The surface this nanobody covers is a mostly helical patch on an arsenate reductase family protein from Lutibacter, where a methionine and several leucines lie among lysines, glutamines and acidic side chains. None of these binders has been made or assayed, so every structure and outcome is a computed prediction.

Target: MKKMYHLKTCDTNRRILKEMDTSGYILQEIKTEPITVIELDELFALTNSYEVLFSRKAKKFKQMDLKNQVLTEKDYRQLILDEYTFLKRPVIINEQEVYVGNTKKRVDINQNIGIKK

Starting nanobody: QVQLVESGGGLVQPGGSLRLSCAASGFSVSVYGMGWFRQDPGKEREFVAALGGIDGSTAYADSVKGRFTISRDNAKNTLYLQMNNPKPEDTAVYYCARYDGSRISDNEKSVTYWGQGTQVTVSS

The two are predicted to dock like this:
């Protein structure tokens, strides 16, 4: 499966969409179509971590004072499901490979991706 | 393992005050919606108050609105119910509740975890 989760208003996401051949990709804009339970758990199967998918840059992260709290993997999962700004972006799936975040440098998630961030 | 442990119940005089606590473990109280329900013997559990996870929204049963306040302390991972000006009809076992996500509901069937309860008795 080839899929990209993106945010239309994010400059980094716009640049990737211009630079990347997205033919054959399913594009999902996460503000208008938030990630579902099934979709997030499919990402977890590739990353072996919800925390890797979790954005600390979200405004809600500061507002809820999450920096000072001990969060579990299930907490990260629930936060991402309940608030779209907690999903890192973009998230790019190319078959069994997943790339998360920064567009100038791909996150190199090797075959053992549960160990890599 | 999710655990909810209530404390702070007891005997209170009408017009006094009492604060119930619910110590949570296995999850963060800031992430999930949480609430208080109460039950008289032989009756169904009734909604008292709830506090949303992410949005921090509150809901109160009409019978307690203006008198009870729900709150949480994220550092202590604890939910509170401040009971001001209690009345004899507030006598019940009070249960701490956690919902399945950040959203709250007055329907007990939306609760996924319950505490064991704490007795509050308002003298008549």
């Amino acid at each position: 499966m080839k899929k990209m989760y993106h945010l239309k208003t994010c400059d980094t996401n716009r640049r990737i969409l211009k630079e990347m051949d997205t033919s054959g990709y399913i594009l999902q804009e996460i503000k208008t179509e938030p990630i579902t339970v099934i979709e997030l758990d499919e990402l977890f199967a590739l990353t072996n971590s919800y925390e890797v998918l979790f954005s600390r840059k979200a405004k809600k992260f500061k507002q809820m004072d999450l920096k000072n709290q001990v969060l579990t993997e299930k907490d990260y999962r629930q936060l991402i499901l309940d608030e779209y700004t907690f999903l890192k972006r973009p998230v790019i799936i190319n078959e069994q490979e997943v790339y998360v975040g920064n567009t100038k440098k791909r996150v190199d998630i090797n075959q053992n991706i549960g160990i890599k961030k | 393992q999710v655990q909810l442990v209530e404390s702070g119940g007891g005997l209170v005089q009408p017009g006094g005050s009492l604060r119930l606590s619910c110590a949570a473990s296995g999850f963060s109280v800031s992430v999930y919606g949480m609430g208080w329900f109460r039950q008289d013997p032989g009756k169904e559990r009734e909604f008292v108050a709830a506090l949303g996870g992410i949005d921090g929204s509150t809901a109160y049963a009409d019978s307690v609105k203006g008198r009870f306040t729900i709150s949480r302390d994220n550092a202590k991972n604890t939910l509170y119910l401040q009971m001001n000006n209690p009345k004899p009809e507030d006598t019940a076992v009070y249960y701490c509740a956690r919902y399945d996500g950040s959203r709250i509901s007055d329907n007990e069937k939306s609760v996924t975890y319950w505490g064991q309860g704490t007795q509050v008795t308002v003298s008549s």

Numbering is sequential along each chain, not by an antibody scheme. The binder starts with CDR1 against target Gln69, Asp75, Gln78 and Leu79, CDR2 reaching Lys60 and Met64, and CDR3 meeting Asp82. Every change is made to the binder, on the best design so far, the baseline.

With isoleucine 54 changed to alanine, predicted affinity goes down. This CDR2 isoleucine rests against target Lys60, Met64, Leu79 and Asp82, and the variant has no reliable placement. A lone methyl group probably leaves too much of that surface uncovered.

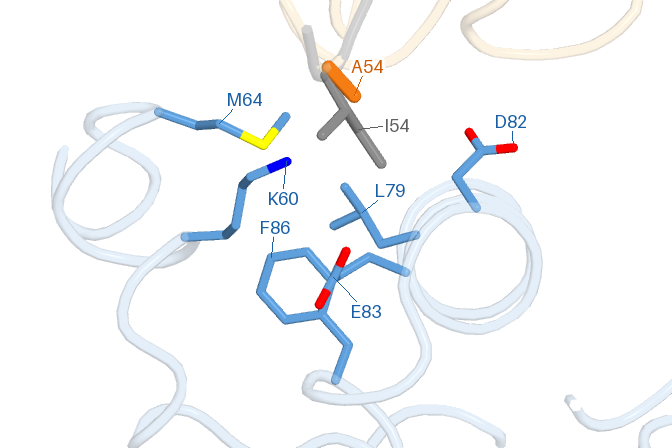
Isoleucine 54 to alanine, with the old side chain gray, the new one orange, and target residues including Lys60, Met64 and Asp82 blue. These views use one predicted model apiece and draw its polar contacts as dashes; the text follows the consensus of the predictions, so the two can differ.

Relative to the baseline, tyrosine 32 to phenylalanine with glycine 52 to alanine is predicted to strongly disfavor complex formation. Tyr32 in CDR1 leans on target Gln78, while Gly52 in CDR2 makes no lasting contact. No convincing complex emerges, and either the missing hydroxyl or the added methyl could be responsible.

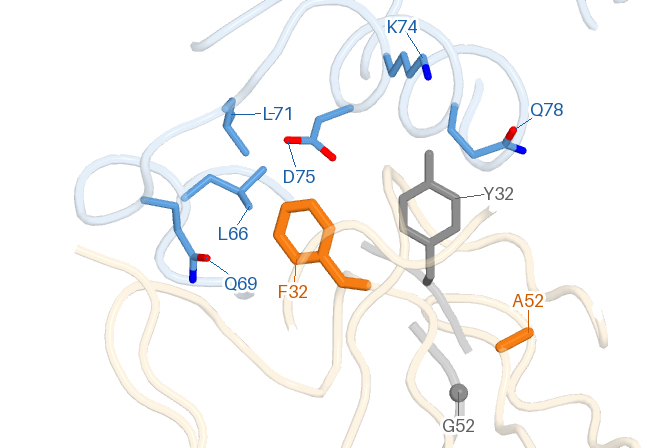
Tyrosine 32 to phenylalanine and glycine 52 to alanine, with target Lys74, Asp75 and Gln78.

The design carrying serine 28 to histidine and serine 30 to glutamate shows a loss of modelled affinity. Both CDR1 serines hydrogen-bond to target Gln69. Larger side chains may not fit around that one amide, though the resulting geometry is too uncertain to tell.

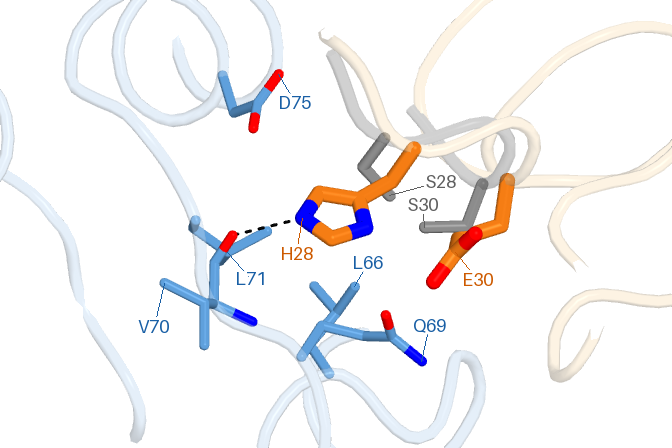
Serine 28 to histidine and serine 30 to glutamate, with target Gln69 and Asp75.

Under valine 31 to leucine and isoleucine 54 to leucine, computed affinity drops sharply. Val31 in CDR1 sits against target Asp75, Gln78 and Leu79, sharing that leucine with binder Ile54. Both changes keep the hydrophobic character, yet no clear binding mode survives, suggesting that shape matters at one or both sites.

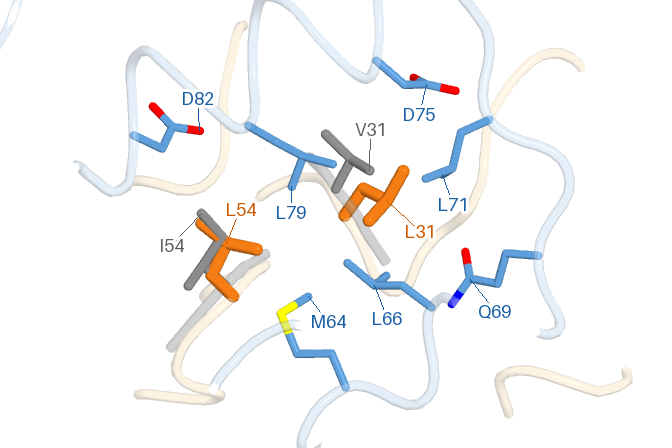
Valine 31 and isoleucine 54 each to leucine, with target Met64, Asp75 and Leu79.

Serine 30 to tyrosine with glycine 101 to lysine is expected to weigh heavily against complex formation. Ser30 bonds to target Gln69, and Gly101 in CDR3 just grazes target Gln78 and Asp82. The variant cannot be placed reliably, perhaps because of the added bulk at either position.

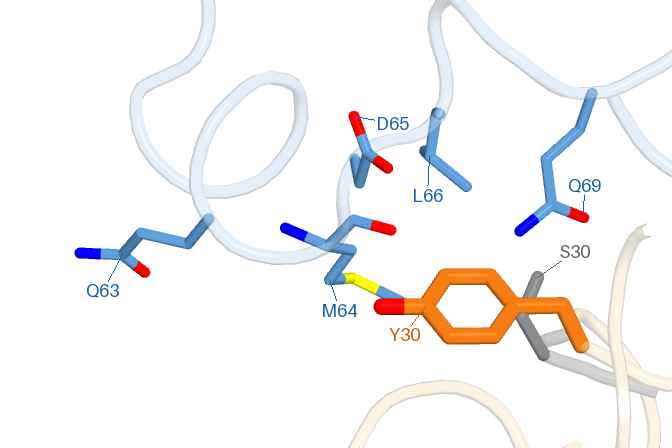
Serine 30 to tyrosine, with target Met64, Leu66 and Gln69.

The binder with serine 28 to lysine shows a large loss of predicted affinity. The hydroxyl that bonds to target Gln69 is gone, and no dependable arrangement takes its place. A long, flexible cation is probably a poor substitute for that short link.

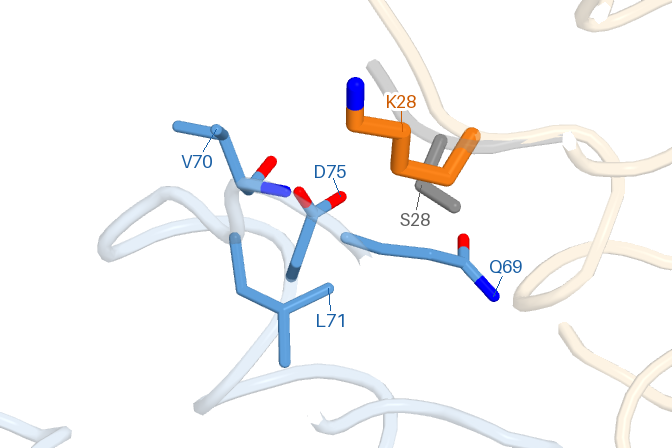
Serine 28 to lysine, with target Gln69, Val70, Leu71 and Asp75.

With valine 31 changed to serine, modelled affinity falls steeply. The binder loses its defined position, and since this change comes alone, it points to the valine's packing against target Asp75, Gln78 and Leu79. A small polar side chain would cover that leucine poorly.

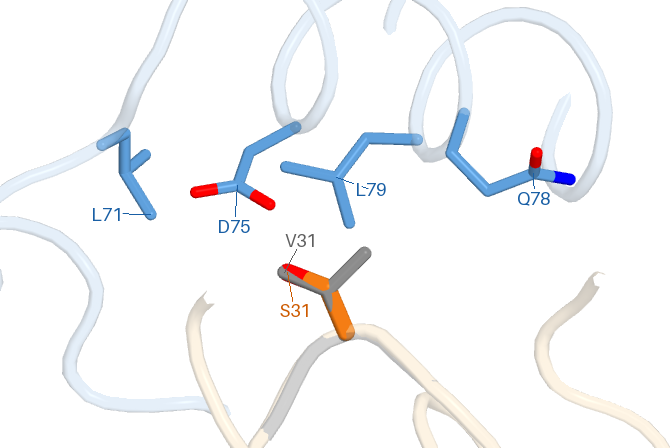
Valine 31 to serine, laid onto the earlier design's pose, with target Asp75, Gln78 and Leu79.

Tyrosine 32 to lysine seems, in the model, to strongly disfavor the complex. The ring offers target Gln78 a broad, flat face, which lysine presumably cannot reproduce. A positive charge near target Lys74 may also hurt, but the new contacts are uncertain.

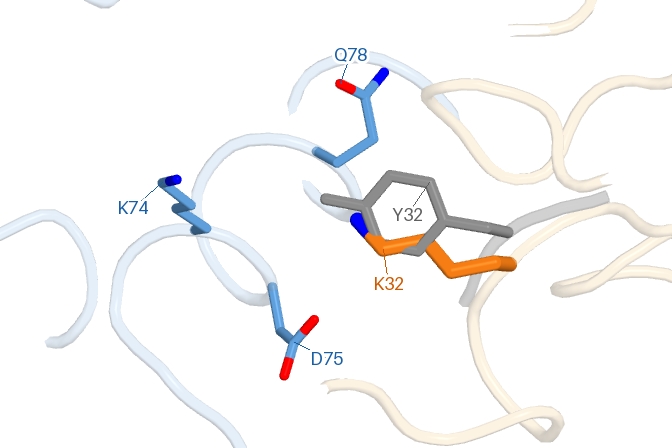
Tyrosine 32 to lysine, with target Lys74, Asp75 and Gln78.

The design combining valine 31 to methionine and serine 102 to asparagine shows a large loss of computed affinity. It replaces both the compact packing on target Leu79 and a CDR3 serine that holds target Asp82 through backbone and side chain. No trustworthy complex results, and the two effects cannot be separated.

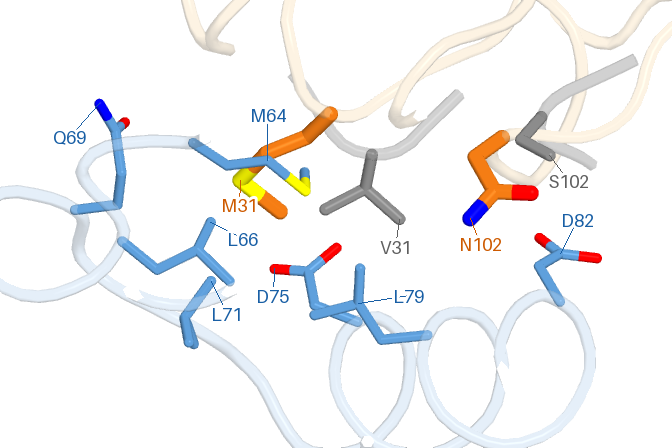
Valine 31 to methionine and serine 102 to asparagine, with target Asp75, Leu79 and Asp82.

Under isoleucine 54 to tyrosine, predicted affinity goes up, and this becomes the baseline. The ring keeps target Lys60, Met64 and Asp82, gives up Leu79, and both touches and hydrogen-bonds to Glu83. Longer reach with a polar tip likely suits this charged edge. Elsewhere, binder Tyr32 gains a bond to the target's Lys74 backbone, while Ser102 keeps only its side-chain bond to target Asp82.

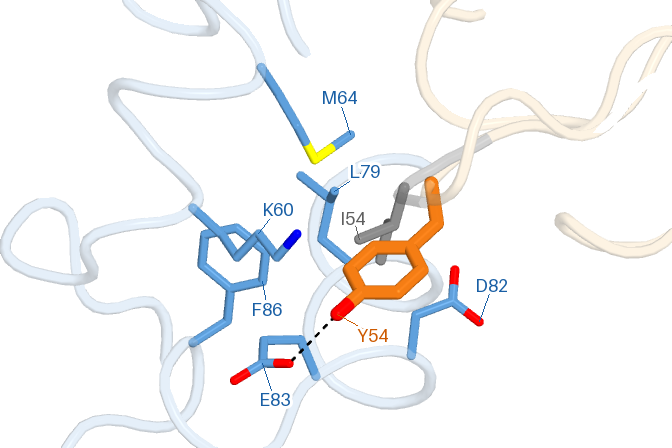
Isoleucine 54 to tyrosine, with target Lys60, Met64, Asp82 and Glu83.

Serine 30 to alanine is predicted to favor complex formation, and it is carried forward. The hydrogen bond to target Gln69 gives way to simple packing on the same residue. That bond may have been worth little in competition with water, and alanine keeps the position small.

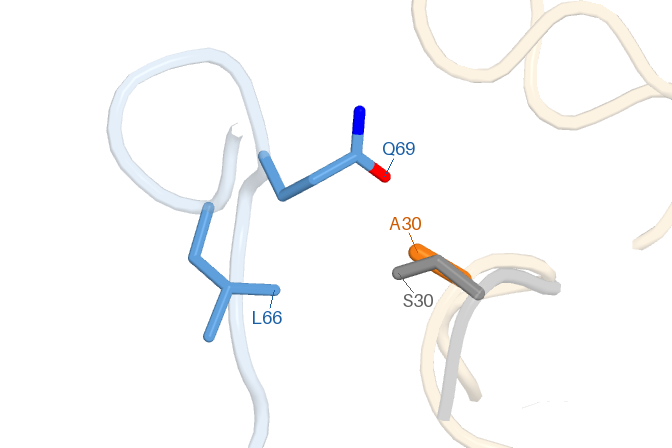
Serine 30 to alanine, with target Leu66 and Gln69.

The binder carrying tyrosine 32 to tryptophan shows a large loss of expected affinity. Tyr32 now lies against target Asp75 and Gln78 and bonds to the Lys74 backbone. With tryptophan the placement becomes unreliable, perhaps because the loops as they stand cannot accommodate the larger ring.

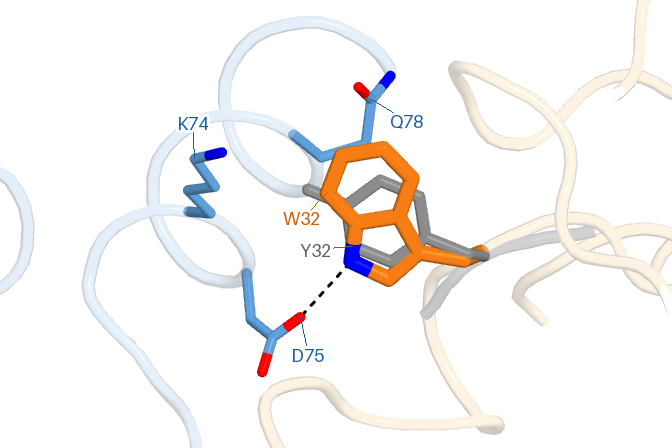
Tyrosine 32 to tryptophan, with target Lys74, Asp75 and Gln78.

Under tyrosine 32 to tryptophan together with glycine 53 to serine, modelled affinity rises, and both are kept. Trp32 packs against target Lys74 and Gln78 and hydrogen-bonds to Asp75, while the binder's Tyr54 backbone gains a bond to target Lys60. Ser53, like the glycine, only brushes target Met64, yet it alone distinguishes this design from the previous one. It may act by stiffening CDR2.

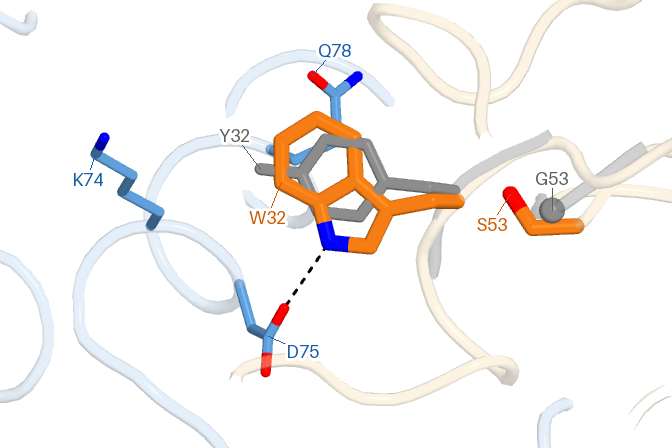
The design with tyrosine 32 to tryptophan and glycine 53 to serine, with target Lys74, Asp75 and Gln78.

Serine 102 to glycine is computed to strongly disfavor the complex. A backbone hydrogen bond to target Asp82 replaces the side-chain one, and binder Trp32 loses its contact with target Lys74. Glycine may also loosen CDR3 in this setting.

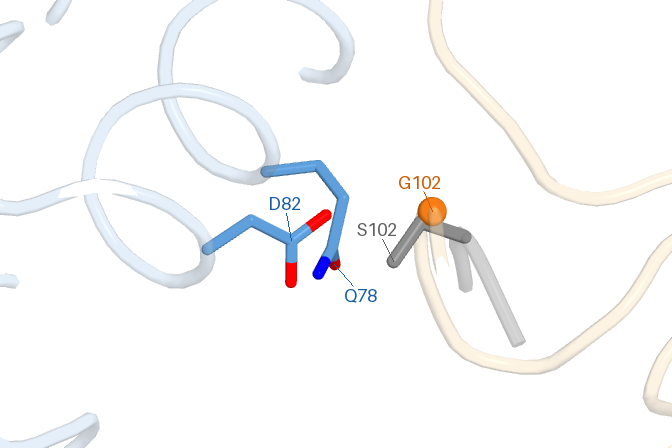
Serine 102 to glycine, with target Gln78 and Asp82.

The design pairing serine 102 to glycine with isoleucine 104 to valine shows a loss of predicted affinity. Gly102 again bonds to target Asp82, and Trp32 again leaves target Lys74. Binder Tyr54 gains packing on target Met64 but loses it on Lys60, along with its bond to Glu83. Neither residue at 104 makes steady contact, so any effect there is probably indirect.

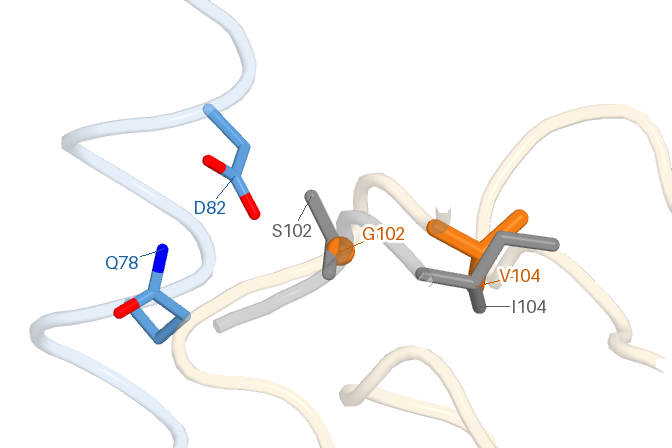
The design with serine 102 to glycine and isoleucine 104 to valine, with target Gln78 and Asp82.

With serine 102 to glycine and asparagine 107 to tryptophan, computed affinity goes up, and both enter the baseline. Gly102 makes the same backbone bond and Trp32 loses the same contact, but binder Arg103 now hydrogen-bonds to the target's Asp82 backbone. Since the glycine alone is unfavorable, Trp107 evidently makes the difference. Position 107 has no steady target contact before or after, so it may work by reshaping CDR3.

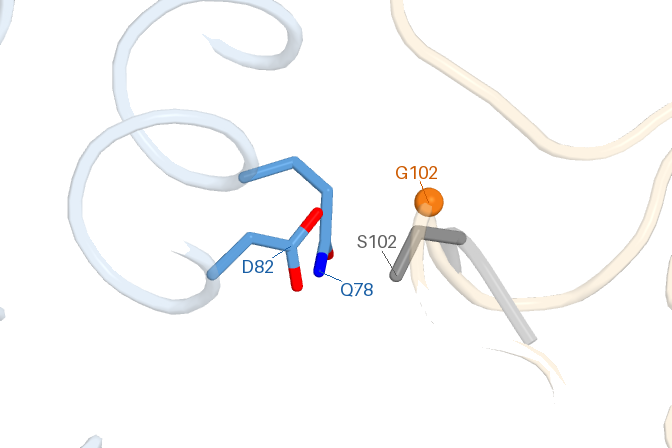
Serine 102 to glycine, shown with target Gln78 and Asp82.

Serine 53 to methionine with glycine 102 to tyrosine is predicted to strongly disfavor complex formation. Ser53 skims target Met64, and Gly102 brings its backbone up to target Asp82. Bulk at either site could obstruct that approach, but there is no credible complex to show which.

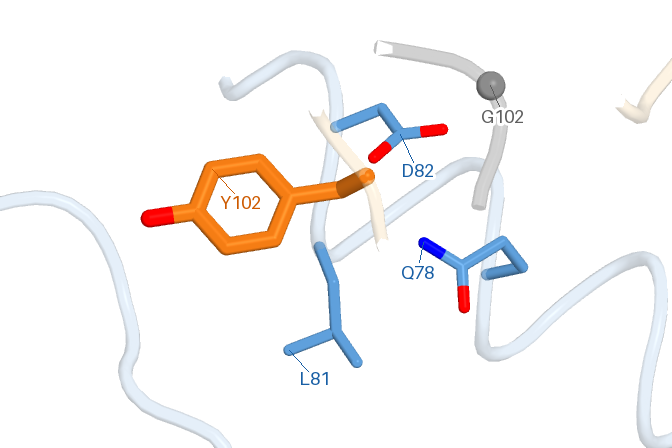
Glycine 102 to tyrosine, laid onto the earlier design's pose, with target Gln78, Leu81 and Asp82.

The best design overall carries Ala30, Trp32, Ser53, Tyr54, Gly102 and Trp107. It is predicted to bind far better than the start, through a confidently modelled interface.

Final nanobody: QVQLVESGGGLVQPGGSLRLSCAASGFSVAVWGMGWFRQDPGKEREFVAALGSYDGSTAYADSVKGRFTISRDNAKNTLYLQMNNPKPEDTAVYYCARYDGGRISDWEKSVTYWGQGTQVTVSS

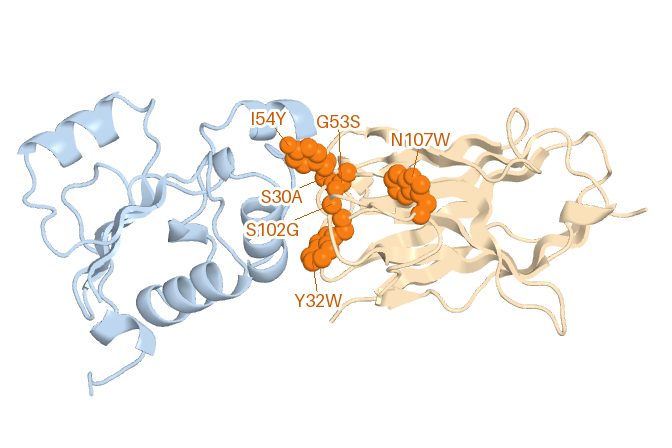
The final complex, with the target pale blue, the binder pale orange and side chains that differ from the start as orange spheres.

The predictions favor small CDR1 residues around target Gln69: Ser28 to hydrogen-bond and Ala30 to pack, supported by a backbone bond from the binder's framework Asn74. They favor compact Val31 on target Asp75 and Leu79, and an aromatic at 32 against target Gln78, with tryptophan bonding to Asp75 when Ser53 accompanies it. At 54 they prefer tyrosine, lying across target Lys60, Asp82 and Glu83, although its bond to Glu83 is absent from the final model. In CDR3 they favor hydrogen bonds to target Asp82, from Gly102 and Arg103 with Trp107 present.

The modelled outcomes argue against lysine at 28 or 32, serine at 31 and alanine at 54. Bulky residues at 30, 31, 53, 101 and 102 also fare poorly, though only paired changes support that. Trp32 and Gly102 are best not introduced alone, since each is favored only alongside a partner that makes little or no contact with the target.